The target is a B12-binding domain-containing protein.

Target sequence: MTQPAQSAPRDPSGPLDVVVTGLPSDAHTWNLVFMQLLLEDLGHHVVNLGPCIAQDEIVESCCKYQPDLLVVSSVNGHGFHDAEQLARALRARWELAGLPAVVGGKLGVHGAEGQAGHHRLLLSAGFDAVFHDEEGLAPFTAFVTALAADRTPPVPAGTRQGATR

Starting binder sequence: MEEIKEELREIVEEIIEEFIENGIEYDEMDEEFDERFDEVFNNNPELLSKYTKQEIILEVLRPFFRELRPYFYYI

The two are predicted to dock like this:
Amino acid sequence: MTQPAQSAPRDPSGPLDVVVTGLPSDAHTWNLVFMQLLLEDLGHHVVNLGPCIAQDEIVESCCKYQPDLLVVSSVNGHGFHDAEQLARALRARWELAGLPAVVGGKLGVHGAEGQAGHHRLLLSAGFDAVFHDEEGLAPFTAFVTALAADRTPPVPAGTRQGATR
Amino acid sequence: MEEIKEELREIVEEIIEEFIENGIEYDEMDEEFDERFDEVFNNNPELLSKYTKQEIILEVLRPFFRELRPYFYYI
């Protein structure tokens, strides 16, 4: 029986544990470092897996670190296929079924129709949000802020403890 | 190690100056950054035996983050 958290206001959410990663075919590094600095400036903890990282390594790192959020960034213009394949691999793992995962940067195919198609396919593959370069960073920072605010510190599980449970 | 980090910081300063003064677009800045940093790493391979590229770049970029923040507009 879970204890309801109704006897006092919830504490503000603490820092998120975030994994930041590139994709297998993208060697760009500074985008990942800048994303790490942005997330740290927002108060979060980051593990940066770097560029040119194999899909299996990304998946196993997520299983190892059990982050609150996975951020995928690719800027070489060819990241769509790698990103789609990664999303499917993540969701094939029961340990990662609930992992919030987002992707952005310059993923490929320009033009409104092609970009909208890629957006839908990436969501269908398993990403929770896709951030396009022309939108700027505000949608991403809003997503992260909302995720952090929505996260509730765990309530002790099972039967009620002592005086309160 | 400190001399190499100083060289990397000088590269960051040069890129920022070029971007601000010469109007280099973000895509070009991104590419210049990676190319110039990779040249330093290629010439100093022992640096990567102890640290990853992103760890070194993180340390070098951190003091410049607030200055670079307005020019970074996508994830």

Nothing here is measured in a laboratory: the structures and the effect of every substitution are computed predictions.

The first candidate changes binder Leu68 to Val and Tyr73 to Phe, and predicted binding is reduced. On helix 4, the shorter valine loses a faint contact with target Phe34. In the terminal loop, Phe73 gains backbone hydrogen bonds to target Gly136 and Leu137, but binder Asp34 loses its bond to the backbone of target Thr29. The starting sequence remains the working design.

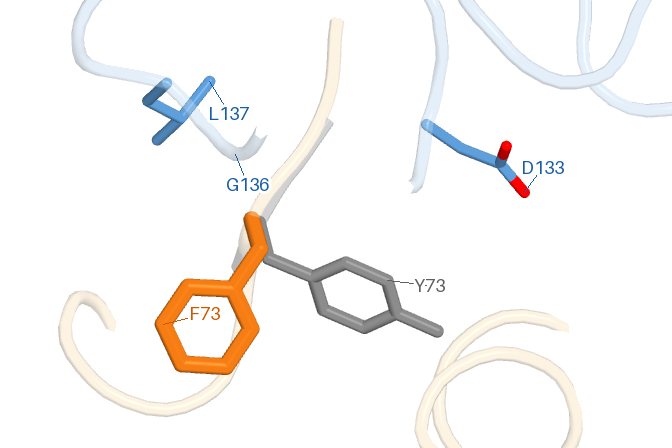
Tyr73 to Phe beside target Asp133, Gly136 and Leu137, with the old side chain gray, the new one orange and target residues blue. Each close-up shows one of several predicted models, with close polar atoms joined by dashes; the discussion ignores those that don't recur across predictions.

Changing binder Asp30 to Glu and Leu68 to Tyr is predicted to be severely damaging. On helix 2, Asp30 rests against target Trp30, whereas the longer glutamate only grazes target His28, Asn31 and Val75. Tyr68 finds no lasting partner. Binder Asp34 also loses its hydrogen bonds to the backbone of target Thr29 and Trp30, which may contribute.

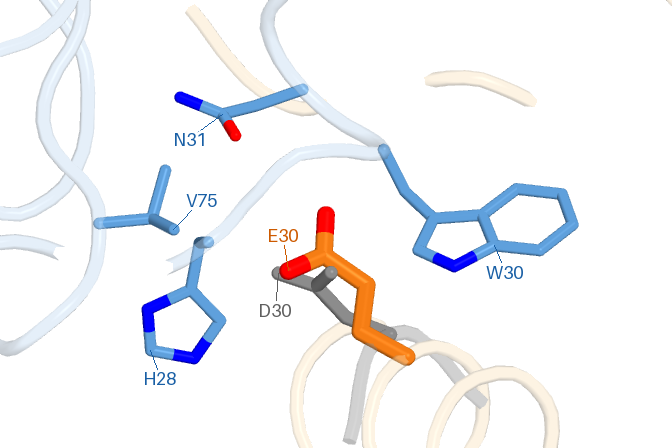
Asp30 to Glu with target His28, Trp30, Asn31 and Val75.

With binder Asp27 to Ala and Tyr74 to Phe, predicted binding is weaker. Alanine cannot keep the salt bridge from helix 2 to target Lys106, and binder Asp34 again loses its backbone partners. In the terminal loop, Phe74 retains the tyrosine's contacts with target Val75, Gly105, Lys106 and Asp133.

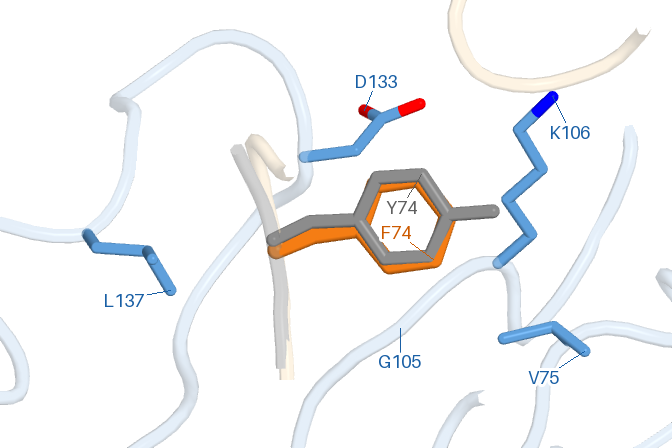
Tyr74 to Phe among target Val75, Gly105, Lys106 and Asp133.

Binder Asp27 to Asn, paired with Phe65 to Leu, is predicted to destabilize the complex greatly. Asparagine resembles aspartate but lacks its charge, so the bridge to target Lys106 disappears. On helix 4, Leu65 still meets target Phe34, Leu37 and Asp41 but misses Leu38. Binder Asp34's bonds to the target backbone go too.

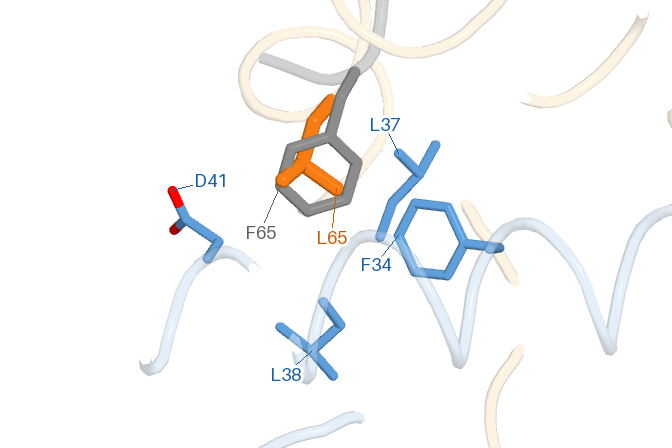
Phe65 to Leu facing target Phe34, Leu37, Leu38 and Asp41.

Next come binder Tyr26 to His and Tyr74 to Phe, and predicted binding is reduced. The smaller, more polar histidine on helix 2 loses contact with target Trp30, while Phe74 lets go of target Gly105 and Lys106. Both candidates containing Phe74 fare worse, hinting that the hydroxyl matters, though neither isolates it.

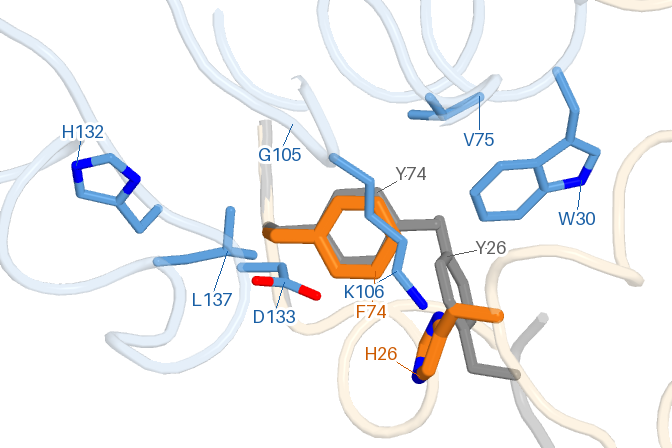
Tyr74 to Phe and Tyr26 to His, with target Trp30, Val75, Gly105, Lys106 and Asp133.

The pairing of binder Asp30 to Leu and Phe65 to Ile is predicted to be damaging. Leu30 adds target Phe34 to its contact with Trp30, but Ile65 keeps only target Leu37, and binder Asp34 loses its hydrogen bonds. A branched side chain seems to cover less of this target helix than a ring does.

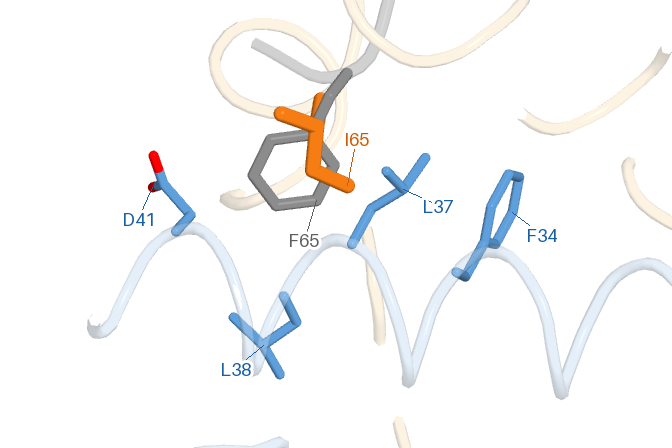
Phe65 to Ile near target Phe34, Leu37, Leu38 and Asp41.

Binder Asp30 to Phe and Gln54 to Ala are predicted to be tolerated together. Phe30 lies against target Trp30 and Phe34. On helix 4, alanine gives up the glutamine's hydrogen bond to the backbone of target Asn48 and its packing against Asn48 and Gly50. A gain may offset a loss, and the working design stays the same.

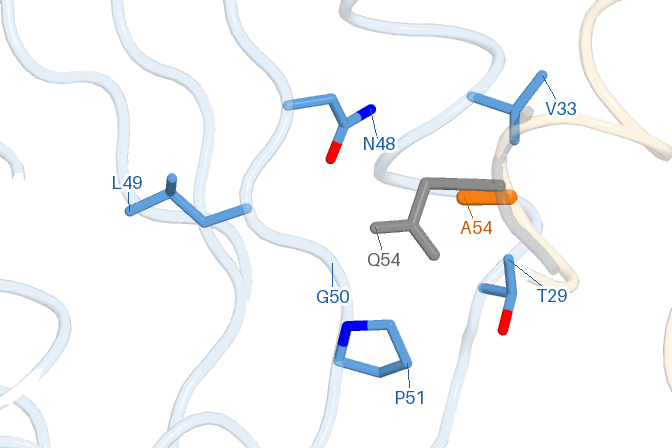
Ala replacing Gln54 near target Thr29, Val33, Asn48 and Gly50.

After binder Glu2 to Asp and Lys50 to Glu, predicted binding is unchanged. These positions, on helices 1 and 3, make no lasting target contact before or after, which probably explains why even a charge reversal passes unnoticed.

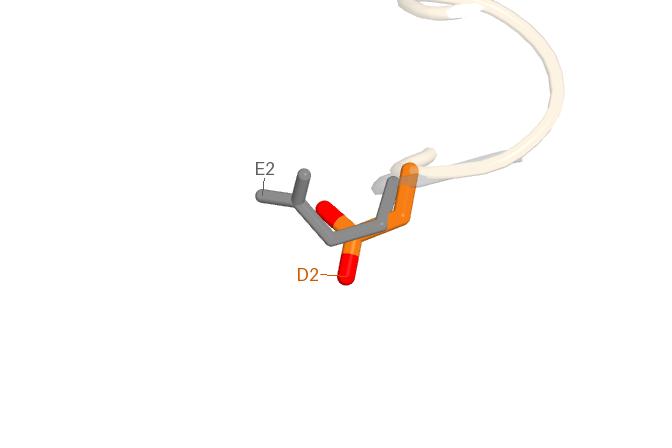
Glu2 to Asp, with no target residue close enough to draw.

Binder Leu58 to Phe with Phe72 to Tyr also leaves predicted binding unchanged. On helix 4, Phe58 keeps the leucine's contacts with target Val33, Gln36 and Leu37 and adds Glu40, but binder Arg62 loses its salt bridge to that glutamate. In the terminal loop, Tyr72 trades target Leu137 for Trp30. Neither substitution is kept.

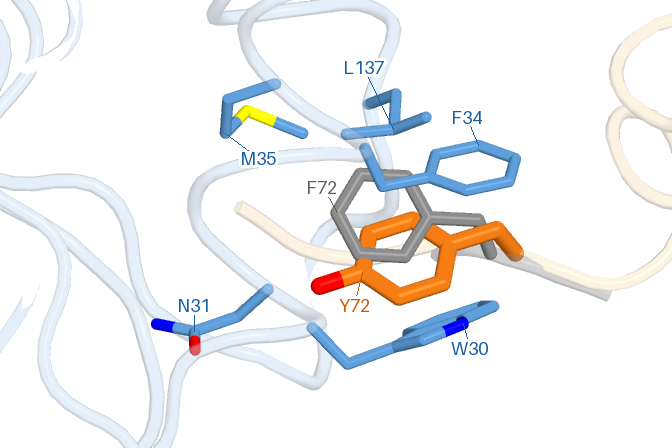
Phe72 to Tyr among target Trp30, Phe34, Met35 and Leu137.

Changing binder Leu58 to Arg and Arg62 to Lys is predicted to be advantageous. Arg58 takes over the salt bridge to target Glu40 while packing against Gln36 and Leu37, and Lys62 stays against Leu37. Arginine's long hydrocarbon stem and charged tip plausibly suit this boundary between nonpolar and acidic surface. Although binder Asp27 loses its bridge to target Lys106, both substitutions enter the working design.

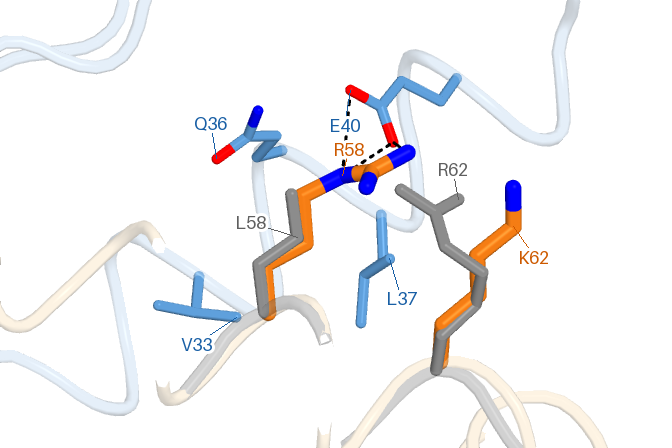
Leu58 to Arg and Arg62 to Lys beside target Val33, Gln36, Leu37 and Glu40.

With binder Glu28 to Val and Gln54 to Glu, predicted binding is weaker. In the working design, Glu28 on helix 2 bridges to target Lys106, which valine cannot do. Gln54 hydrogen-bonds to the backbone of target Asn48 and Leu49, and glutamate, lacking the amide donor, loses both bonds.

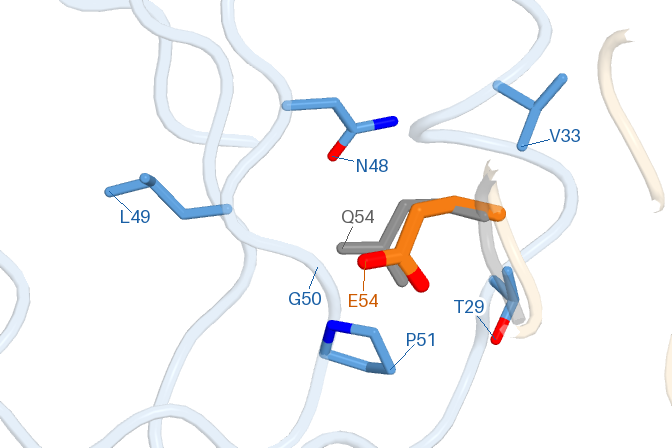
Gln54 to Glu near target Asn48, Leu49 and Gly50.

Binder Gln54 to Ser and Glu55 to Val are predicted to be severely damaging. The short serine merely brushes the target around Asn48 and Gly50, while position 55 has no lasting contact either way. Since Ala54 is tolerated alongside Phe30, the lost hydrogen bonds alone may not explain so large a drop.

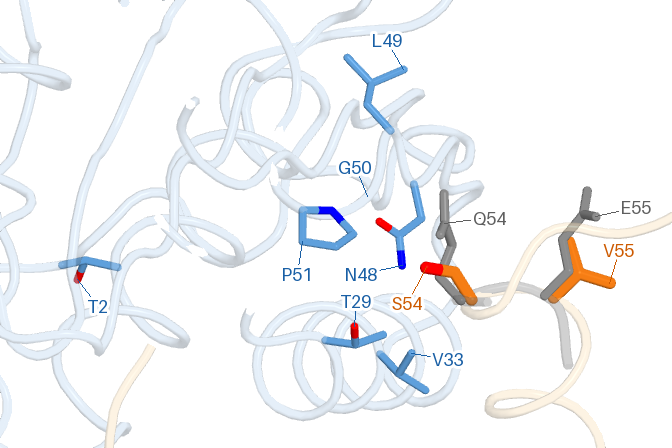
Gln54 to Ser and Glu55 to Val, with target Thr29, Val33, Asn48 and Gly50.

The next candidate changes binder Phe33 to Gly and Arg66 to Asp, and predicted binding is improved. Both give up contacts: Phe33's packing from helix 2 against target Trp30, and Arg66's salt bridge from helix 4 to target Asp41. However, binder Val12 and Ile57 now meet Trp30, so removing the ring may let the tryptophan settle deeper. Both substitutions join the working design, with their separate effects unknown.

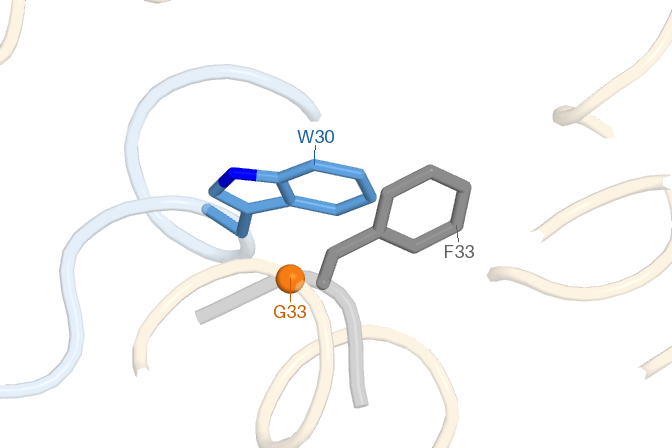
Phe33 to Gly beside target Trp30.

Binder Met29 to Phe and Phe65 to Tyr are predicted to be tolerated. On helix 2, Phe29 turns light contact with target Trp30 and Phe34 into fuller packing. Tyr65 preserves the contacts with target Leu37, Leu38 and Asp41, consistent with a preference for a ring there. Neither is carried forward.

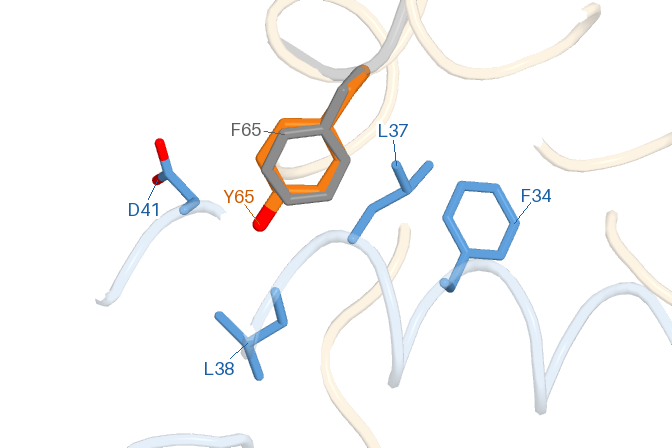
Phe65 to Tyr against target Phe34, Leu37, Leu38 and Asp41.

Together, binder Asp30 to Leu and Tyr73 to Gln are predicted to stabilize the complex. Leu30 extends the contact with target Trp30 to Asn31 and Phe34, and binder Asp27 regains its bridge to target Lys106. Gln73, like the tyrosine, only skims the target. Leucine plausibly suits these aromatic neighbors, which would point to Ile65 as the burden in the earlier Leu30 candidate, though the backgrounds differ. The working design takes both substitutions.

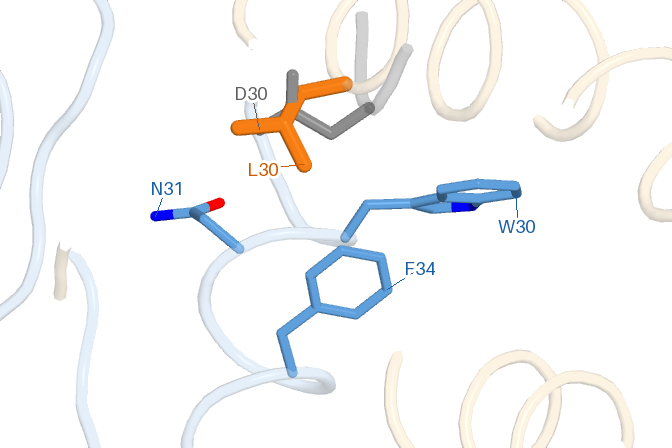
Asp30 to Leu against target Trp30, Asn31 and Phe34.

With binder Asp34 to Thr and Arg69 to Tyr, predicted binding is unchanged. On helix 2, threonine's hydroxyl can also accept hydrogen bonds, and those to the backbone of target Thr29 and Trp30 persist. On helix 4, Tyr69 exchanges a salt bridge with target Asp41 for packing against Leu38. Neither is adopted.

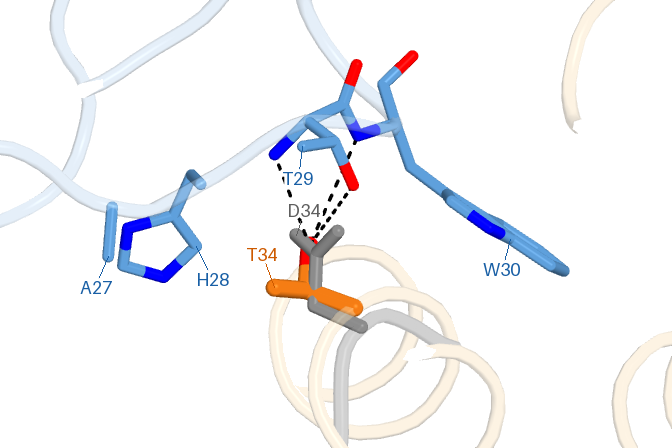
Asp34 to Thr beside target His28, Thr29 and Trp30.

The best design overall carries Asp30 to Leu, Phe33 to Gly, Leu58 to Arg, Arg62 to Lys, Arg66 to Asp and Tyr73 to Gln. Its predicted binding is far stronger than the starting binder's, and its interface is modelled with confidence.

Final sequence: MEEIKEELREIVEEIIEEFIENGIEYDEMLEEGDERFDEVFNNNPELLSKYTKQEIIREVLKPFFDELRPYFQYI

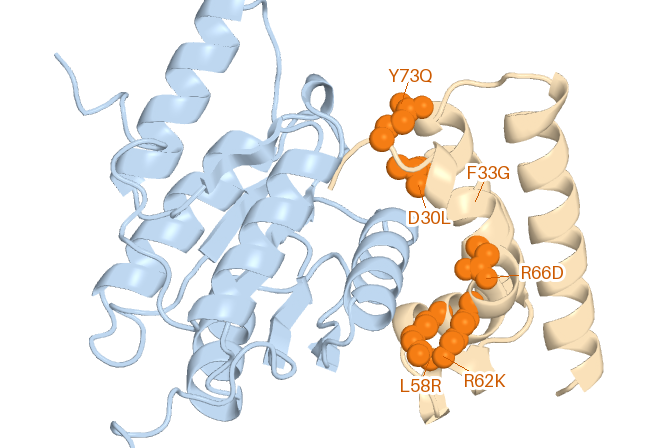
The final complex, with the target pale blue, the binder pale orange and the substituted side chains as orange spheres.

The predictions favor a nonpolar cradle for target Trp30 and Phe34, including binder Val12, Ile15, Tyr26, Met29, Leu30, Ile57 and Leu61, with room left at position 33. They favor an aromatic ring at binder position 65 over target Leu37 and Leu38, and a terminal loop that keeps Tyr74, with Phe72 and Ile75 covering further nonpolar surface.

Around this core, the favored binder has an acid at 27 for target Lys106, arginine at 58 for target Glu40, a hydrogen-bond acceptor at 34 and glutamine at 54, the last two engaging target backbone. Salt bridges to target Asp41 appear dispensable. Because every substitution comes paired, the cautions are inferences: avoid aliphatic residues at binder position 65, neutralizing 27, glutamate at 30, shrinking or swapping the ring at 68's neighbor 65 for a branched chain, valine or tyrosine at 68, glutamate or serine at 54, and removing the hydroxyl from Tyr74.